Antibody Fv design against a Ligilactobacillus saerimneri protein

The target was the FeS cluster biogenesis domain-containing protein from Ligilactobacillus saerimneri.

Target sequence: MAQITITPAALAILKQKELTDKTMLLITDDAGGKYSIDGGACSIGGKFSIIIVDELEPQYDIKLEGPEGINFYTSNYDMTFLGDGLKLDAKYGALRLSNSNKLLDTFLGIADAKDILAYLDDKSNTEVGNC

Starting Fv, with heavy (HC) and light (LC) chains each numbered sequentially: VH: EVQLVQSGAEVKKPGASVKVSCKASGYKFGFRAIYWVRQAPGQGLEWIGEINKITDRNNFNEKFKSRATLTVDTSTSTAYLELSSLRSEDTAVYYCARESGYDYWGQGTLVTVSS VL: DIQMTQSPSSLSASVGDRVTITCKASQNILHILAWFQQKPGKAPKGLIRSASHLESGVPSRFSGSGSGTDFTLTISSLQPEDFATYYCQQAFTSLWTFGQGTKVEIK

This is the structural model for those sequences.
Amino acid sequence: MAQITITPAALAILKQKELTDKTMLLITDDAGGKYSIDGGACSIGGKFSIIIVDELEPQYDIKLEGPEGINFYTSNYDMTFLGDGLKLDAKYGALRLSNSNKLLDTFLGIADAKDILAYLDDKSNTEVGNC
Amino acid sequence: EVQLVQSGAEVKKPGASVKVSCKASGYKFGFRAIYWVRQAPGQGLEWIGEINKITDRNNFNEKFKSRATLTVDTSTSTAYLELSSLRSEDTAVYYCARESGYDYWGQGTLVTVSS
Amino acid sequence: DIQMTQSPSSLSASVGDRVTITCKASQNILHILAWFQQKPGKAPKGLIRSASHLESGVPSRFSGSGSGTDFTLTISSLQPEDFATYYCQQAFTSLWTFGQGTKVEIK
């Protein structure tokens, strides 16, 4: 059973950003998929994001058990990077993510899936080369 | 074709600020992170920070956090690095790069800080 | 911070030689390691990401291996155009760090 500890400081940021009662993904860009922001398969990994979604795709079937009103989900692939003993903290206005072994990210990204998908659908330039 | 074109060389006095631009073309600007790296003469590469507009991500090497500002202007497809309170050890070539396998780098901008 | 230590600092080799460069991380970074090539007066160029994935357009004589803390860049048959300095870089944490570089000189 996957769990996430959310400190009072991090919870305050989530509330300030009105993220309580939202369905959220906690994912790494290295995992790829339709919400990959910094390249997915072309990424060198190591960056994590909270993605706010309207609907939950089947691959995000792992719930990270945490405080009531906070609904984080992730995938089996993302769990390879997240590991055990997840903790979401905050310092200097930035969300920080760690597991029982190490600090994972010092400035967690936050994006709405609609914004990501809107950017992906917008025609502007030739697609990036072949990653 | 993806290109990152940086502004020209700068000569500054200690205590001044410099703002280096990085104009992107050939891809959907703002979708990918832009990161900044510098290289002092005869030295290795040093990461300064990154910015991603869509994820509101603006992360820095602690060494530069108090003096560096990263911004983007999506209307001109341009990223900016501003470094304040310059010192002689800030003399370096400054590079922008797009994080997608680190395959697209700007040509570099020499910033010289001298009395 | 995660320290990245490269070995050797420099080397000389002949065309056709097999060259290996190592990079050691101060803590486990899984496979989240990149290799860059930089020629004098030029911007760095990405060679390998995720320890072993060759970037587009990079000759197949380049390869990478390793995971955890120990990583290797190999050039199977050194060519004259491979004269350059090579850097490793971890991106496992959001605070990216580079190795100090390895200068490869061709006789």

All structures and binding effects here were model predictions, and experiments might show otherwise.

1. I called HC Y27N neutral for predicted binding. In CDR-H1, the tyrosine had no stable partner, whereas the asparagine rested against target E127. Next door, HC K28 lost its contacts with target Y119 and D122, including a salt bridge, so gain and loss may have cancelled. The starting design remained the parent sequence.

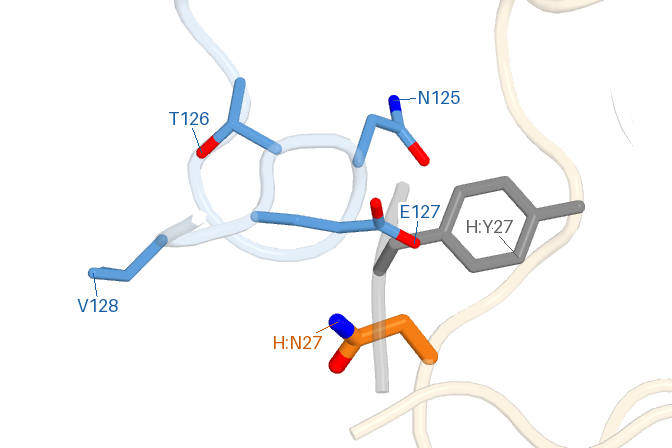
HC Y27N near target N125, T126, E127 and V128, with the old side chain gray, the new one orange and the target residues blue. Throughout, dashed lines are the polar contacts of just the one model drawn; the description keeps to bonds found in a majority of the models.

2. With HC I54E and LC L30N together, predicted affinity fell sharply. HC I54 in CDR-H2 had nestled against target I37, I116 and Y119, while LC L30 in CDR-L1 had grazed target T80 and F81. The candidate could not be placed reliably. Burying a carboxylate in a hydrophobic patch was a plausible cause, but neither replacement was tested alone. Both were dropped.

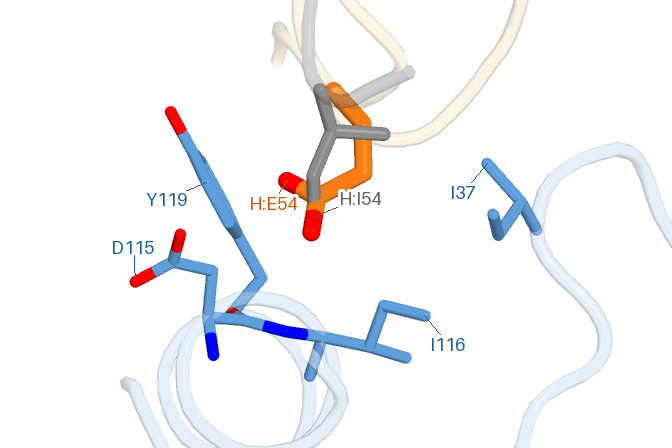
HC I54E laid onto the parent's pose, beside target I37, D115, I116 and Y119.

3. The complex bearing HC S100D and LC L95I was predicted to be looser than with the parent sequence. HC S100 in CDR-H3 had lain just within reach of target D38, and LC L95 in CDR-L3 had leaned on target T106. No dependable structure emerged. Repulsion between aspartates or a poor fit of the β-branched isoleucine could have been responsible, and neither replacement was kept.

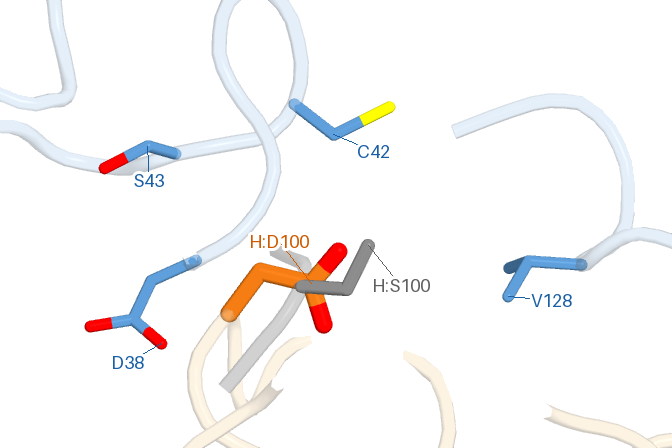
HC S100D laid onto the parent's pose, near target D38, C42, S43 and V128.

4. Following LC S50H, the binder was expected to hold the target more tightly. The CDR-L2 serine had only brushed target S43; histidine hydrogen-bonded to that residue's backbone, probably helped by its longer reach. Elsewhere, HC R32 gained a salt bridge with target D38 and HC E99 met target I44, although some other packing was lost. This candidate became the parent sequence.

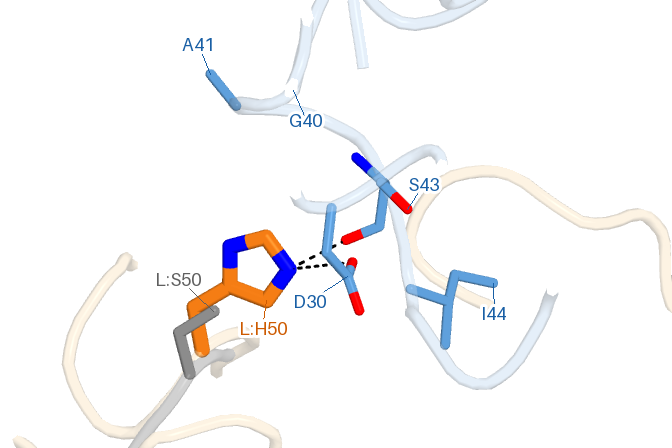
LC S50H with target D30, G40, A41, S43 and I44.

5. The candidate with HC K28P and LC L95Q showed a large loss in computed affinity. HC K28 in CDR-H1 had contacted target Y119 and paired with target D122, and LC L95 had rested on target T106. The new binding mode was uncertain. Proline removed a charge and restricted the backbone, while glutamine made a nonpolar contact residue polar; either could have hurt. Both were discarded.

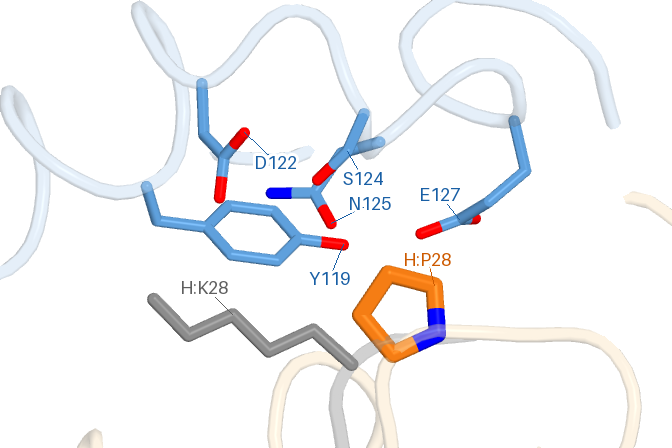
HC K28P laid onto the parent's pose, near target Y119, D122 and N125.

6. On the prediction, I rated LC Q27Y neutral for binding. The CDR-L1 glutamine had skimmed target N101 and K102, and tyrosine settled against both. However, LC F92 lost its contact with target K102, suggesting that one aromatic contact had been traded for another. The parent sequence was retained.

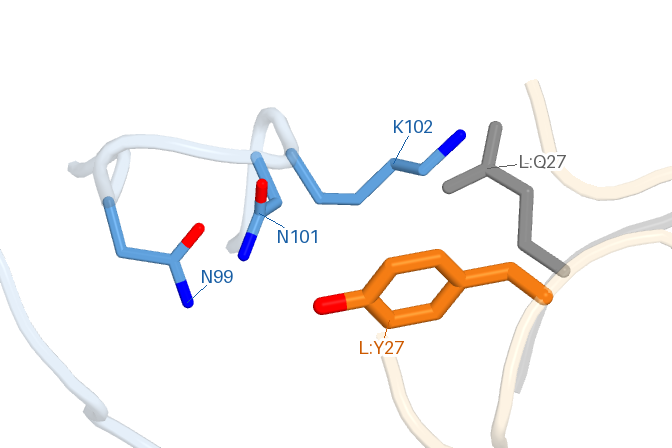
LC Q27Y with target N99, N101 and K102.

7. With HC Y102H, affinity was expected to stay about the same. The CDR-H3 tyrosine had lain against target I44, which the smaller histidine scarcely reached. That contact apparently contributed little, and the replacement was not carried forward.

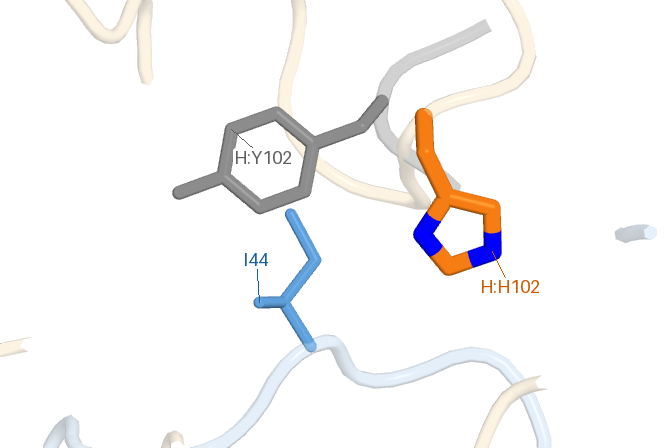
HC Y102H beside target I44.

8. The complex bearing HC R57L was modelled as far looser than with the parent sequence. The CDR-H2 arginine had formed a salt bridge with target D105, lain against target F107 and hydrogen-bonded to its backbone. A leucine side chain could supply neither polar interaction, which probably explained why no convincing arrangement was found. Arginine stayed.

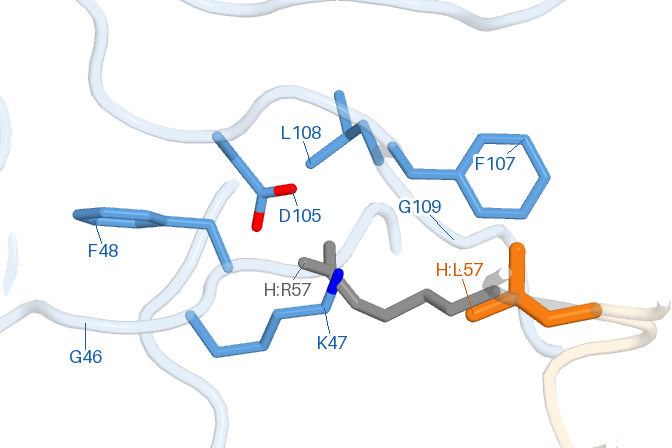
HC R57L with target G46, K47, D105 and F107.

9. Following HC G101E, the binder was predicted to bind less tightly. The CDR-H3 glycine had made marginal contact with target C42 and I44, and glutamate kept only the former. It may have been costly to give up glycine's flexibility or to add an unpaired charge, though the contacts did not settle this. Glycine was retained.

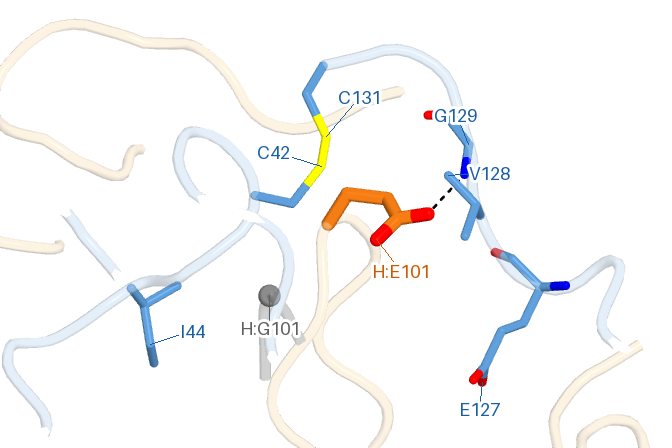
HC G101E near target C42, I44, E127 and V128.

10. The candidate with HC N52K and HC Y102S showed a large gain in predicted affinity. HC N52 in CDR-H2 had lacked a consistent partner in the parent sequence; lysine formed salt bridges with target D29 and D38 and lay alongside target K47. HC S102 gave up the tyrosine's contact with target I44. New hydrogen bonds also reached the target backbone, from HC R57 to G46 and from HC E99 to I44 and G45. Pairing lysine with the acidic residues seemed the simplest explanation, but the smaller serine might have let the loops settle, and the effects were not separated. Both entered the parent sequence.

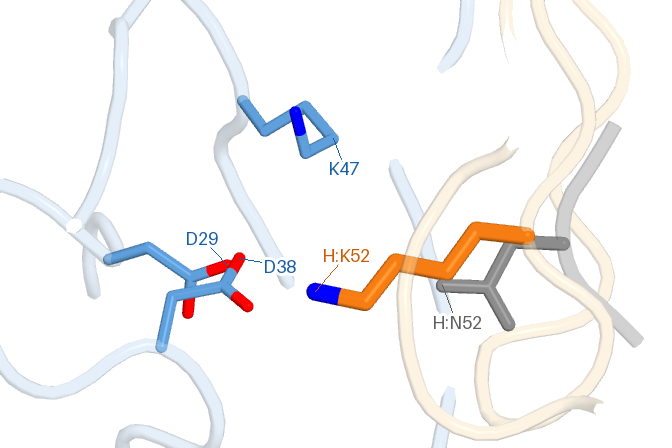
HC N52K with target D29, D38 and K47.

11. I judged HC G101F a loser for predicted binding. Glycine had only grazed target C42, whereas phenylalanine pressed against target G39, V128 and G129. The binder shifted, gaining some contacts but losing the packing of HC R32, Y35 and K52 against target E127, I44 and K47, respectively. Together with the glutamate result, this suggested that the position needed glycine's small size or flexibility. The parent sequence stood.

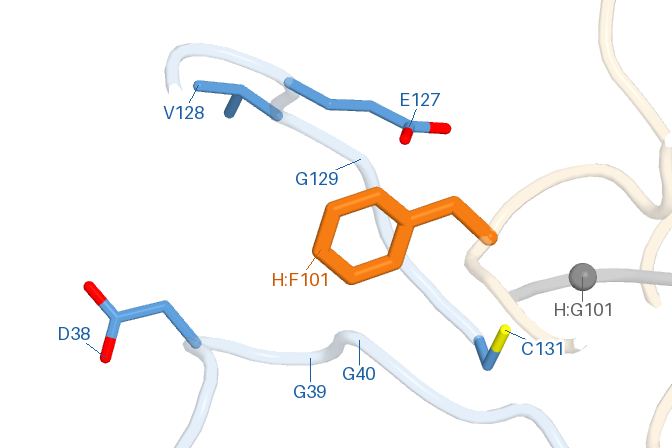
HC G101F near target D38, G39, V128 and G129.

12. With HC E50Q and HC N59F, computed affinity dropped steeply. In CDR-H2, HC E50 had formed a salt bridge with target K47, and HC N59 had hydrogen-bonded to target T106 while touching target F107. The replacements removed the charge and the polar group behind those bonds. With no trustworthy structure and no single replacements to compare, the loss could not be assigned to either. Both were rejected.

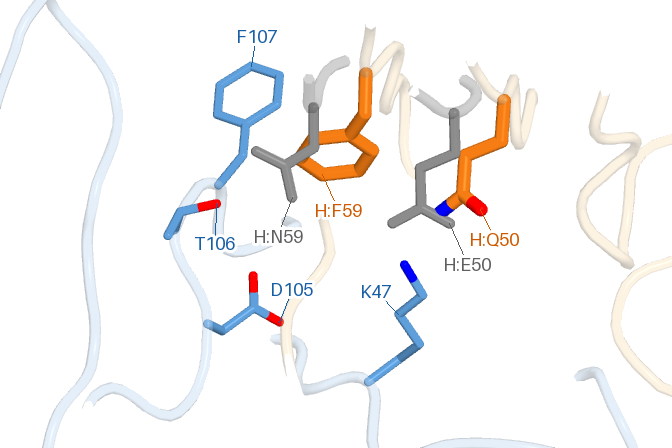
HC N59F and HC E50Q with target K47, D105, T106 and F107.

13. The complex bearing LC H50G was predicted to be looser than with the parent sequence. Histidine had rested on target A41 and hydrogen-bonded to the backbone of target S43; glycine made no lasting contact. HC R32 also lost its salt bridges with target D38 and E127, and the charge of HC K52 came close to that of target K47. As with serine, a small residue seemed unable to secure this target loop. Histidine was kept.

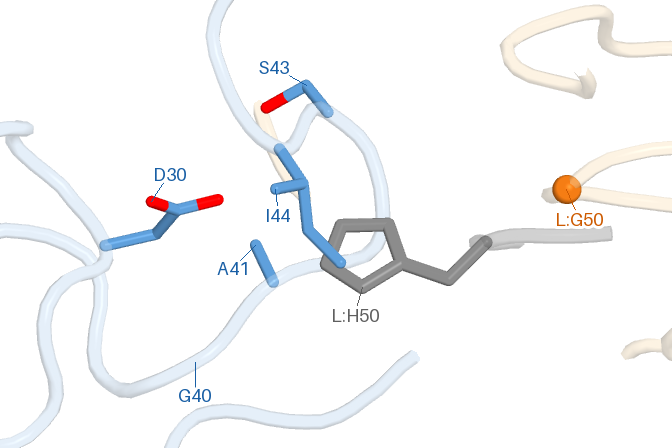
LC H50G with target D30, G40, A41, S43 and I44.

14. Following HC T55P, the binder was expected to bind far less tightly. The CDR-H2 threonine had touched target G109 and shared a main-chain hydrogen bond with target I110. Proline contacted target S49, G109 and A111, but the bond to I110 passed to HC D56. HC R57 and E99 also lost hydrogen bonds to the backbone of target G46 and I44, respectively. Proline's rigid ring and missing amide hydrogen probably disturbed the pairing with the target strand. Threonine stayed.

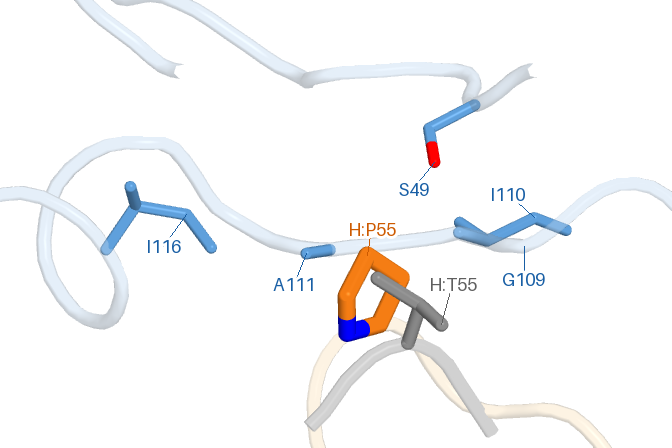
HC T55P with target S49, G109, I110 and A111.

15. The LC Q27D candidate showed a gain in modelled affinity. Glutamine had hardly reached target K102, whereas aspartate sat against it and formed a salt bridge. HC K28 also gained contact with target N125. Since tyrosine had added contact here without benefit, the complementary charge was the likelier reason. The replacement was kept.

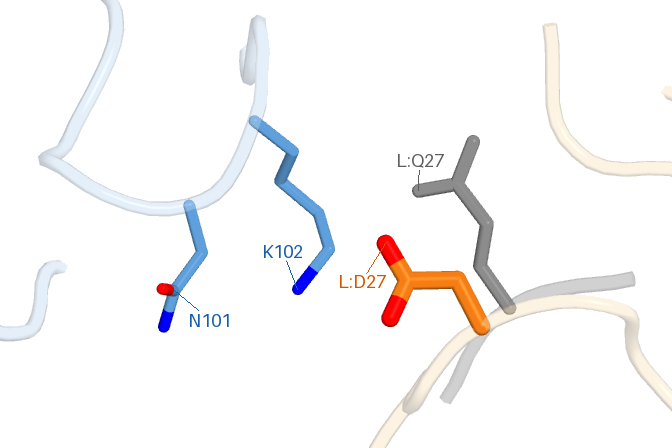
LC Q27D beside target N101 and K102.

The best design carried HC N52K, HC Y102S, LC Q27D and LC S50H, and was predicted to bind far better than the start.

Final sequence: VH: EVQLVQSGAEVKKPGASVKVSCKASGYKFGFRAIYWVRQAPGQGLEWIGEIKKITDRNNFNEKFKSRATLTVDTSTSTAYLELSSLRSEDTAVYYCARESGSDYWGQGTLVTVSS VL: DIQMTQSPSSLSASVGDRVTITCKASDNILHILAWFQQKPGKAPKGLIRHASHLESGVPSRFSGSGSGTDFTLTISSLQPEDFATYYCQQAFTSLWTFGQGTKVEIK

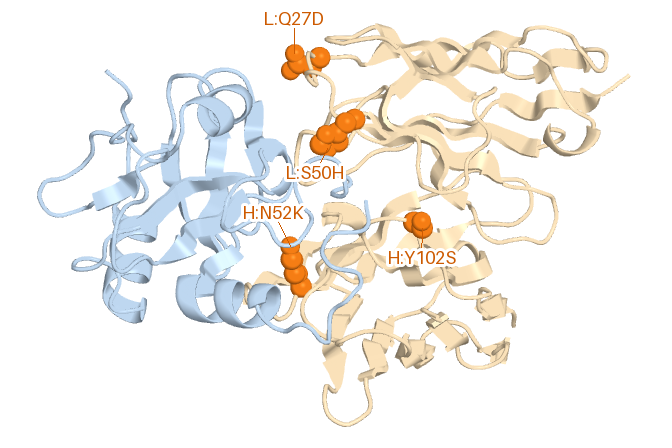
The whole final complex, with the target pale blue, the binder pale orange and the side chains that differ from the start as orange spheres.

Overall, the predictions favored matching the target's charges site by site: lysine at HC 52 for target D29 and D38 (tested only alongside serine at HC 102), arginine at HC 57 for target D105, and aspartate at LC 27 for target K102. They also favored hydrogen bonds to the target backbone, through histidine at LC 50 to S43 and the main chain of HC T55 to I110. Paired replacements gave less direct support for keeping an acid at HC 50 for target K47, a hydrophobic residue at HC 54 for the patch around target I37, and asparagine at HC 59 and leucine at LC 95 for target T106.

The predictions disfavored proline at HC 55, leucine at HC 57, a small residue at LC 50, and a bulky or acidic replacement for HC G101. Added packing alone brought no predicted benefit where it displaced existing contacts.